The starting design is an antibody Fv directed at a KH domain-containing protein from an Acidimicrobiaceae bacterium.

Target sequence: MSDEQDFNTVEPEPTQAINLLTYLGHSMVSANEAVEVEWTRTGNTVKFTVYVPSADMGKVIGKGGRIANAIRTLVRVAGAKDGVETSVEFSEAR

Starting design: VH: EVQLVESGGGLVQPGGSLRLSCAASGLTFSDNNMSWVRQAPGKGLEWVSVFFSVELTSNADSVKGRFTISRDNSKNTLYLQMNSLRAEDTAVYYCARLGDFDEFDVWGQGTTVTVSS VL: DIQMTQSPSSLSASVGDRVTITCRASQSIGDDVNWYQQKPGKAPKLLIYATDNLESGVPSRFSGSGSGTDFTLTISSLQPEDFAIYYCQERSDTGISFTFGPGTKVDIK

This is the structural model for those sequences.
Amino acid sequence: MSDEQDFNTVEPEPTQAINLLTYLGHSMVSANEAVEVEWTRTGNTVKFTVYVPSADMGKVIGKGGRIANAIRTLVRVAGAKDGVETSVEFSEAR
Amino acid sequence: EVQLVESGGGLVQPGGSLRLSCAASGLTFSDNNMSWVRQAPGKGLEWVSVFFSVELTSNADSVKGRFTISRDNSKNTLYLQMNSLRAEDTAVYYCARLGDFDEFDVWGQGTTVTVSS
Amino acid sequence: DIQMTQSPSSLSASVGDRVTITCRASQSIGDDVNWYQQKPGKAPKLLIYATDNLESGVPSRFSGSGSGTDFTLTISSLQPEDFAIYYCQERSDTGISFTFGPGTKVDIK
Repeated sequence: MSDEQDFNTVEPEPTQAINLLTYLGHSMVSANEAVEVEWTRTGNTVKFTVYVPSADMGKVIGKGGRIANAIRTLVRVAGAKDGVETSVEFSEAR
Repeated sequence: EVQLVESGGGLVQPGGSLRLSCAASGLTFSDNNMSWVRQAPGKGLEWVSVFFSVELTSNADSVKGRFTISRDNSKNTLYLQMNSLRAEDTAVYYCARLGDFDEFDVWGQGTTVTVSS
Repeated sequence: DIQMTQSPSSLSASVGDRVTITCRASQSIGDDVNWYQQKPGKAPKLLIYATDNLESGVPSRFSGSGSGTDFTLTISSLQPEDFAIYYCQERSDTGISFTFGPGTKVDIK
């Protein structure tokens, strides 16, 4: 059985949320270091993990985590258009 | 009115472990950043650990690998698991809220940890 | 890591005096310095956030100023209840770490 059979009713990829978070992640670190975005899906919930170099984490999350909170809000709006609930986690890259 | 109440302090031997708790009222942890700040006897303030509302955590270099900050949103309680305790960890430990300008705007009364043979 | 210094380390002043405390960061931090008062046996209390914003309930005799690496807390007319230790604090611009200054003890003559 292929993986396609497991998705026969088409759990749509959360394309708008993926594209938005990928764009924001790459835009926030203008230095030469990469930001990686991974995601997993459980039912109607998509969990994103944004890996950020430790030296850049302060800039990415902003004062009091305000930039990170704004990103979470924007991703939630994009996720709603994809028909999913989202969560966004920020983690240290190595 | 936001109130923070720490508990779990006590006397512990070097190499031992202790878990501090901070019970919060008047705030929701999913919307707030929480932190631990300590003060050794007769010394200044030292930041220990933070748990941002976006579930990012960070620890001071002096405790990295030994201390773990966590929370239980259903109990509205913040925790600090302290392992491999050393004499220099002796301090009053404060629970505090981190505000939108990286300020510690609400503080608990503190709980005392003494690491001694 | 960002180093914070405070000057003076201690001072004595009379009621009614103008008191000035300085905080210096080893690197420019913009306007992110926060100021705290701590009385003996008590938790710290936020006075000033983001350099010059007075926290609710804090008397107007407290004010803050500064930019770059140099920041100042001023008490325009010292009162008996202002006997305390004062700390400045910031967060690093790059990583996630918070640094307090070593404190300034204010004694009233």

Residues are numbered sequentially along each chain, not by an antibody scheme. All structures and outcomes here come from computed predictions of the interface, not from measurements.

The Fv sits over the target's Gly62–Gly65 loop. Heavy Asn33 and Asp102 hydrogen-bond to the backbone of target Gly64, and light Arg91 to that of target Gly58 and Gly62. Light Asp31 and Asp32 form salt bridges with target Lys63. Heavy Phe52, heavy Leu56 and light Ile96 gather around target Ile61, while heavy Val54 rests against the helix bearing target Ala68 and Asn69.

## Mutant 1

What do light Asp93Lys and Gly95Glu, both in CDR-L3, do to the starting design?

Result: Predicted binding is improved, and this becomes the working design. Light Asp93 only grazes the target, whereas Lys93 and its neighbour Thr94 gain backbone hydrogen bonds with target Lys59. Light Glu95 stays peripheral. The new bonds involve the main chain, suggesting a better-seated loop, though neither change can be credited alone.

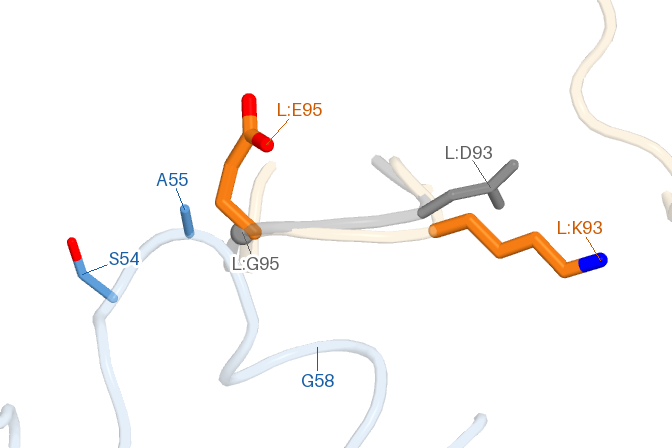
Light Asp93Lys and Gly95Glu near target Ser54, Ala55 and Gly58, with old side chains gray, new ones orange and target residues blue. Only one of the repeated predictions is pictured each time, with dashes for its possible hydrogen bonds; the text goes by what most predictions agree on, which may be fewer bonds.

## Mutant 2

What follows from shortening the new glutamate with light Glu95Ser?

Result: Predicted affinity is lower. Serine settles against target Ala55, which glutamate only brushes, but heavy Ser53 loses its hydrogen bond to target Asn69. A shift in the overall fit may outweigh the closer local contact.

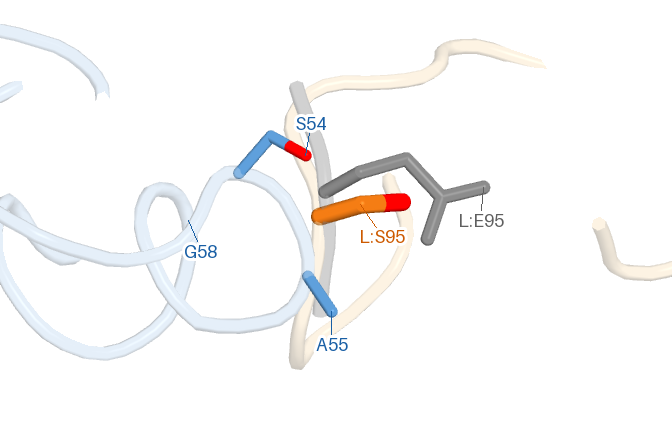
Light Glu95Ser beside target Ser54, Ala55 and Gly58.

## Mutant 3

How does CDR-H2 respond to heavy Val54Gln and Leu56Phe?

Result: There is a large predicted loss. In the working design, heavy Val54 lies against target Ala68, Asn69 and Arg72, and heavy Leu56 against target Met57 and Ile61. The mutant cannot be placed reliably. Polar glutamine may suit the helix face poorly, but the changes are not separated.

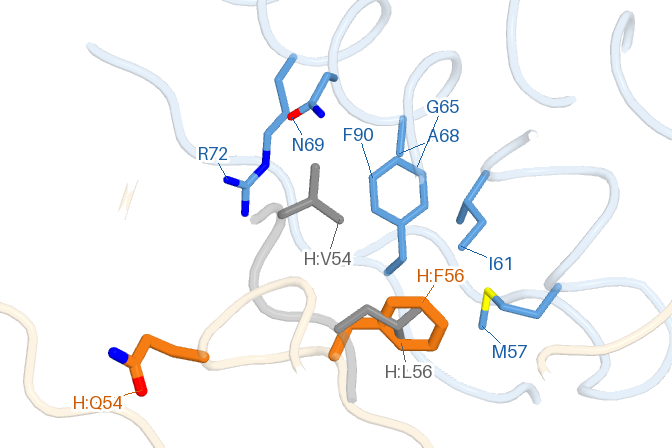
Heavy Val54Gln and Leu56Phe, overlaid on the earlier pose, near target Met57, Ile61, Ala68 and Phe90.

## Mutant 4

What happens when CDR-L3 takes light Thr94Trp, Glu95Met and Ile96Ser together?

Result: Predicted binding is sharply reduced, with no dependable model of the complex. Light Thr94 ordinarily bonds backbone to backbone with target Met57–Lys59, and light Ile96 covers target Met57 and Ile61. Losing that hydrophobic cover or disturbing the loop could be responsible.

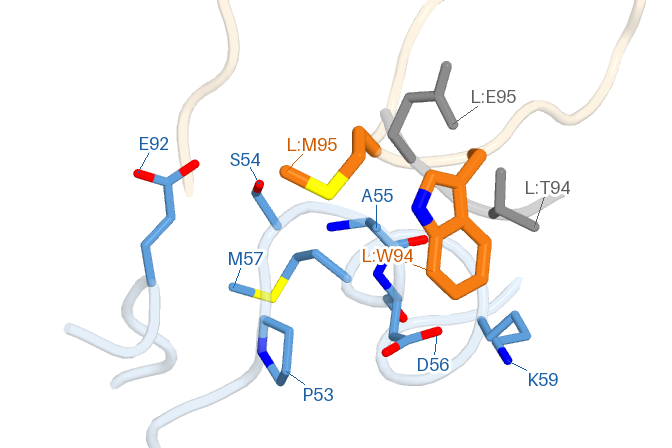
Light Thr94Trp and Glu95Met, overlaid on the earlier pose, near target Ala55, Met57 and Lys59.

## Mutant 5

How do heavy Val54Thr, heavy Asp100Lys and light Arg91Ser fare?

Result: The mutant underperforms badly in silico, and its placement is uncertain. Serine is probably too short to reach the target Gly58 and Gly62 backbone as light Arg91 does. Lysine also brings positive charge near target Lys63 and Arg66, and threonine adds polarity against the helix. Any of these might contribute.

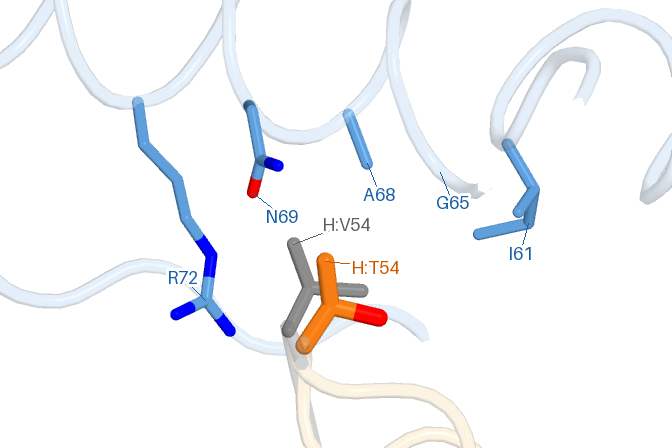
Heavy Val54Thr near target Ala68, Asn69 and Arg72.

## Mutant 6

What is the effect of heavy Phe101Ile in CDR-H3?

Result: Predicted binding is reduced. Either side chain only skims target Lys63 and Arg66, so the cost seems indirect. Heavy Phe52 loses contact with target Gly65, and the hydrogen bonds from heavy Ser53 to target Asn69 and from light Lys93 to target Lys59 disappear.

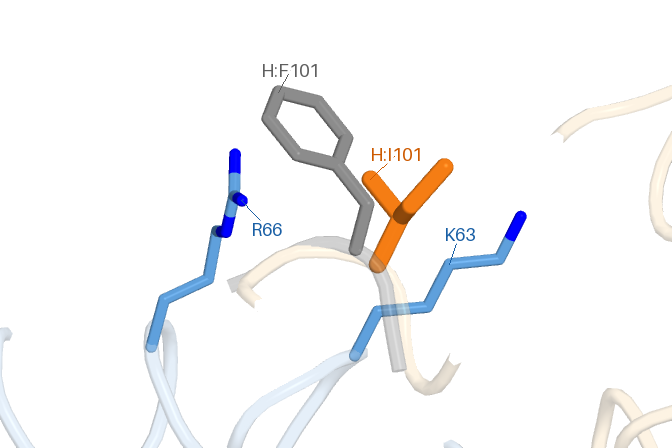
Heavy Phe101Ile beside target Lys63 and Arg66.

## Mutant 7

What does heavy Asn33Arg do in CDR-H1?

Result: Predicted affinity is far lower. Asparagine hydrogen-bonds to the backbone of target Gly64, while the arginine mutant has no trustworthy pose. A long, positive side chain plausibly fits poorly against this tight loop, next to target Lys63.

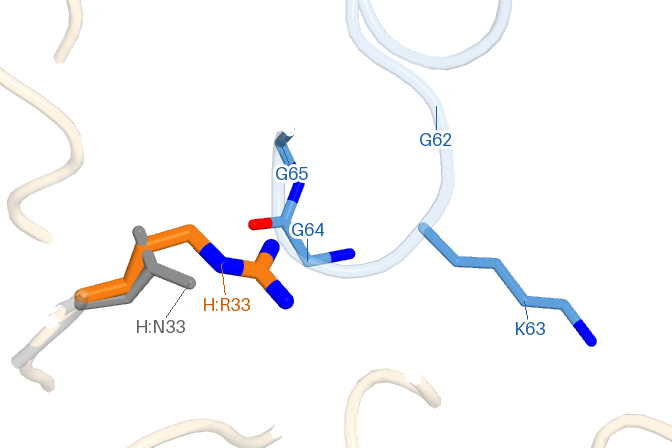
Heavy Asn33Arg, overlaid on the earlier pose, beside target Gly62 through Gly65.

## Mutant 8

How do light Asp31Gln, Arg91Thr and Thr94Trp compare with the working design?

Result: They bring a large predicted loss and leave the binding geometry unresolved. Threonine probably cannot replace the bonds from light Arg91 to the target backbone. However, the removal of a negative charge near target Lys63 and the added bulk of tryptophan could also matter.

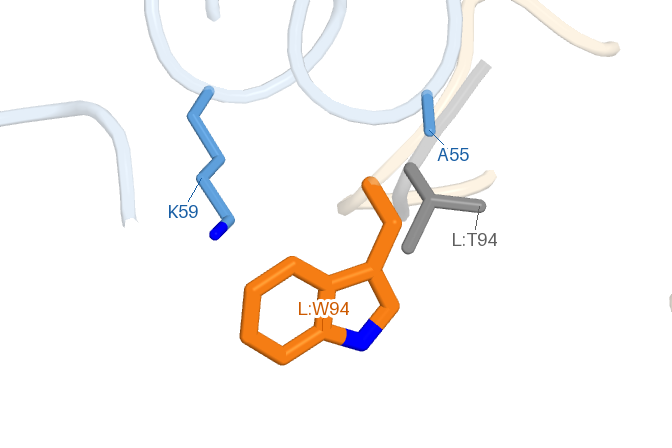
Light Thr94Trp near target Ala55 and Lys59.

## Mutant 9

What comes of combining heavy Leu56Gly, heavy Phe101Leu and light Asp32Lys?

Result: Predicted binding is greatly reduced, and no reliable complex emerges. Glycine removes the side chain that covers target Met57 and Ile61, while lysine replaces a salt-bridge partner of target Lys63 with a like charge. Both are plausible causes, though neither is isolated.

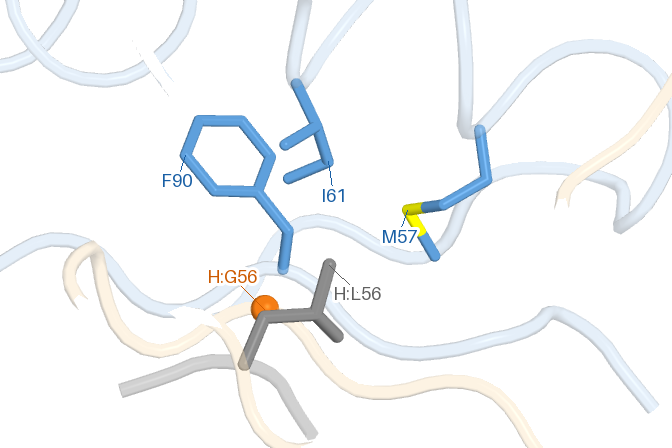
Heavy Leu56Gly near target Met57, Ile61 and Phe90.

## Mutant 10

What happens when heavy Val54Phe puts a ring against the target helix?

Result: The mutant outperforms the working design in silico and replaces it. Like valine, phenylalanine touches target Ala68 and Arg72, but it also reaches target Ile61, Gly65 and Phe90. The ring appears to fill a largely hydrophobic patch between helix and strand. Heavy Asp100 also gains a backbone hydrogen bond to target Arg66.

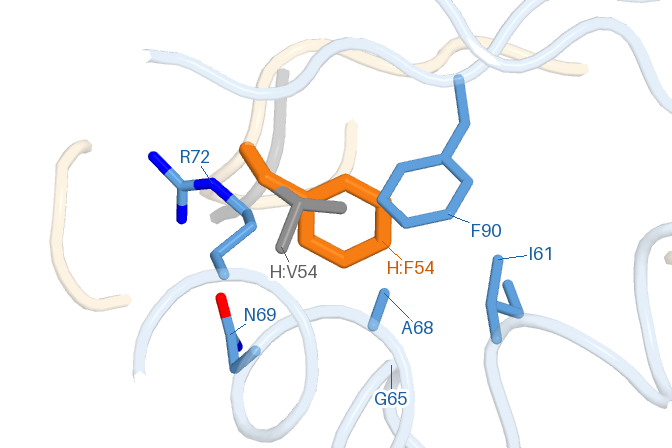
Heavy Val54Phe among target Ile61, Gly65, Ala68, Arg72 and Phe90.

## Mutant 11

How does the neighbouring change, heavy Ser53Gly, turn out?

Result: Predicted affinity is lower. Serine has only a glancing contact with target Asn69, and glycine has no consistent contact at all. So small a difference does not readily explain the outcome, although glycine may loosen CDR-H2.

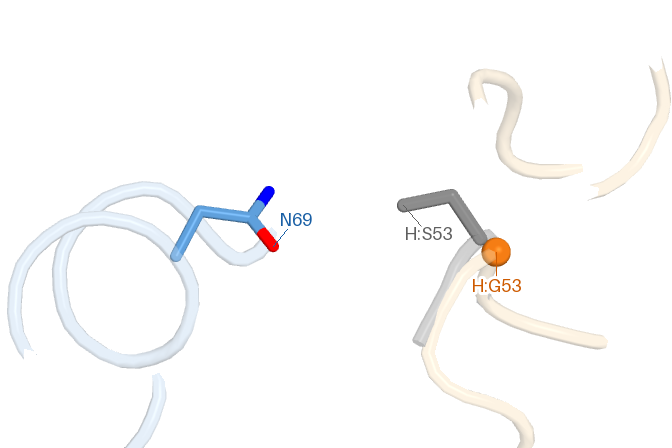
Heavy Ser53Gly beside target Asn69.

## Mutant 12

Heavy Phe52Trp, heavy Asp102Asn and light Arg91Lys each introduce a related side chain. What is their joint effect?

Result: Predicted binding is severely reduced, and the new contacts cannot be assigned. The original residues all meet the target's glycine-rich loop: heavy Phe52 at Gly64 and Gly65, heavy Asp102 at Lys63 and Gly64, and light Arg91 at Gly62. This region may demand a close match in size, charge or hydrogen-bond geometry.

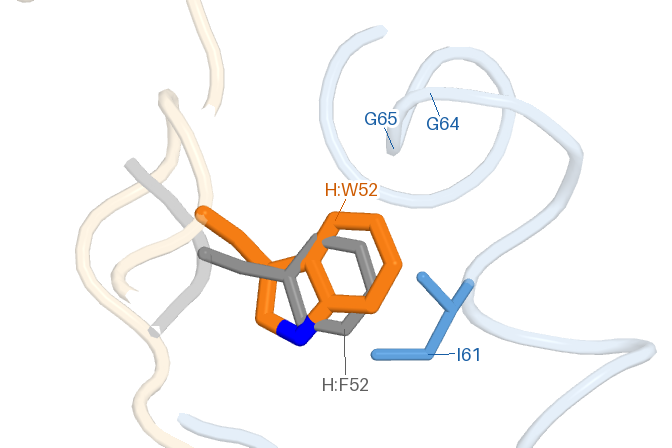
Heavy Phe52Trp near target Ile61, Gly64 and Gly65.

## Mutant 13

What if heavy Phe54Leu trades the ring for a branched hydrophobic group?

Result: The predicted loss is large. Leucine makes a backbone hydrogen bond to target Arg72 but gives up the ring's packing, including that on target Ile61 and Phe90. The salt bridge from light Asp31 to target Lys63 also goes. Shape appears to matter here as well as hydrophobicity.

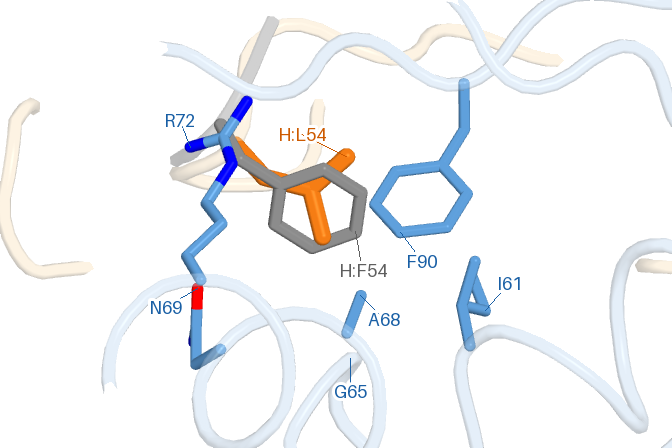
Heavy Phe54Leu among target Ile61, Ala68, Arg72 and Phe90.

## Mutant 14

How do the histidines of heavy Phe54His and light Thr94His perform?

Result: Predicted affinity is much lower. Heavy His54 hydrogen-bonds to target Asn69 but lacks phenylalanine's contacts with target Ile61 and Phe90. Light His94 loses the backbone bond to target Lys59. A polar ring may be a poor match for the hydrophobic patch, though either change could contribute.

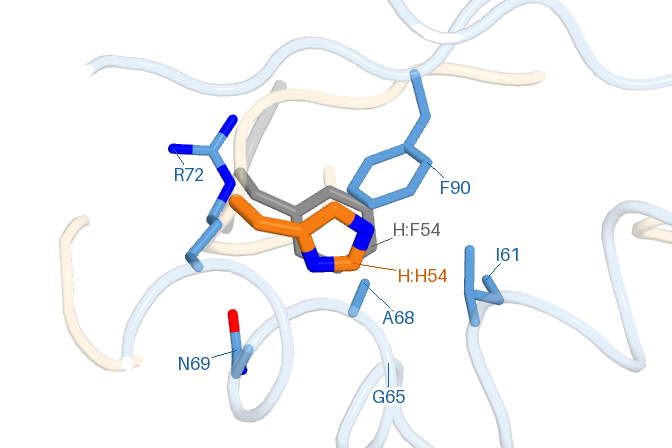
Heavy Phe54His among target Ile61, Asn69, Arg72 and Phe90.

## Mutant 15

What do heavy Phe52Met and Gly99Ser do together?

Result: The mutant underperforms in silico. Methionine keeps contact with target Ile61 and Gly64 but not Gly65, and serine, like glycine, hardly meets target Gly64. Light Asp31 loses its salt bridge too. A flat ring may cover the target's glycines better than a flexible chain, but the serine's share is unknown.

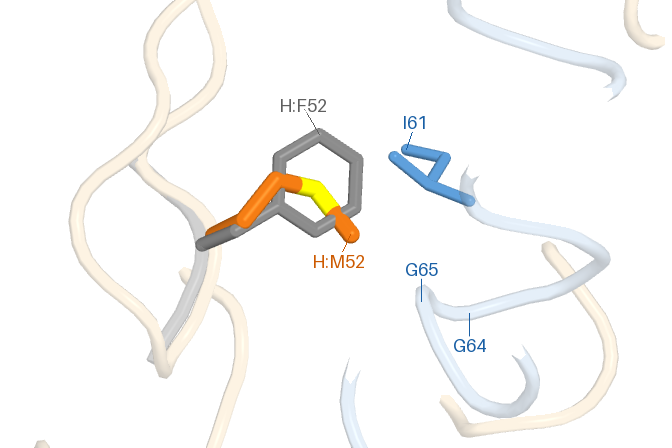
Heavy Phe52Met near target Ile61, Gly64 and Gly65.

## Mutant 16

What is the outcome of heavy Leu56Phe, heavy Phe101Asp and light Thr94Arg?

Result: There is a predicted gain, and all three changes enter the working design. Heavy Phe56 keeps leucine's contacts with target Met57 and Ile61 and extends to target Phe90 and Glu92. Heavy Asp101 turns a marginal contact with target Arg66 into a salt bridge. Light Arg94 rests on target Ala55 and keeps the backbone bond to target Gly58, but not those to Met57 and Lys59. Light Arg91 also loses its bond to target Gly62. The wider packing and new charge pair may outweigh these losses, though no change is tested alone.

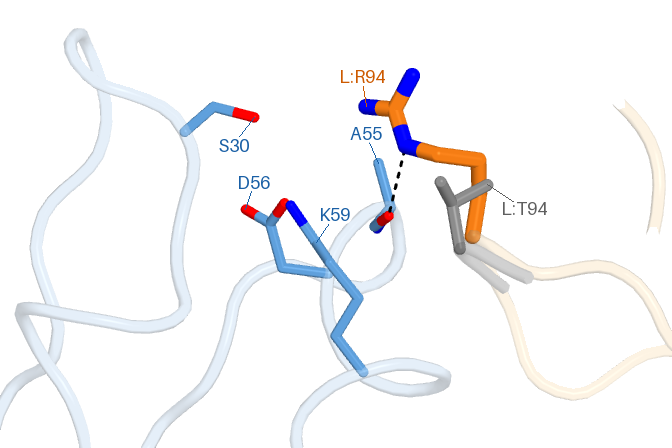
Light Thr94Arg near target Ala55, Asp56 and Lys59.

## What the target wants

The best design is mutant 16, with predicted binding greatly improved over the start. It carries heavy Val54Phe, Leu56Phe and Phe101Asp, and light Asp93Lys, Thr94Arg and Gly95Glu.

Final design: VH: EVQLVESGGGLVQPGGSLRLSCAASGLTFSDNNMSWVRQAPGKGLEWVSVFFSFEFTSNADSVKGRFTISRDNSKNTLYLQMNSLRAEDTAVYYCARLGDDDEFDVWGQGTTVTVSS VL: DIQMTQSPSSLSASVGDRVTITCRASQSIGDDVNWYQQKPGKAPKLLIYATDNLESGVPSRFSGSGSGTDFTLTISSLQPEDFAIYYCQERSKREISFTFGPGTKVDIK

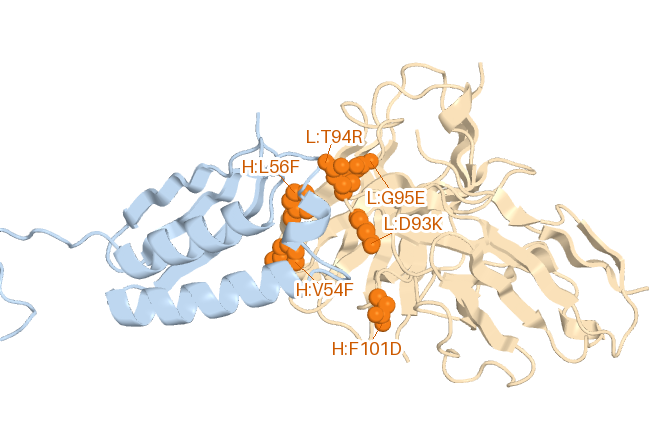
The whole final complex, with the target pale blue, the binder pale orange and side chains that differ from the start as orange spheres.

The predictions favor hydrophobic cover across target Met57, Ile61 and Phe90, supplied by phenylalanines at heavy 52, 54 and 56 and by light Ile96. The evidence is clearest at heavy 54, where phenylalanine outperforms both valine and leucine in single changes.

They also favor acidic partners for the target's basic residues, with light Asp31 and Asp32 facing target Lys63 and heavy Asp101 facing target Arg66. The exposed backbone of target Gly58 and Gly64 is met by hydrogen bonds from light Arg91, heavy Asn33 and heavy Asp102.

Single changes argue against arginine at heavy 33, glycine at heavy 53, leucine at heavy 54, isoleucine at heavy 101 and serine at light 95. With less certainty, combined changes argue against replacing light Arg91, putting lysine at light 32 or heavy 100, or stripping the hydrophobic side chain from heavy 56 or light 96.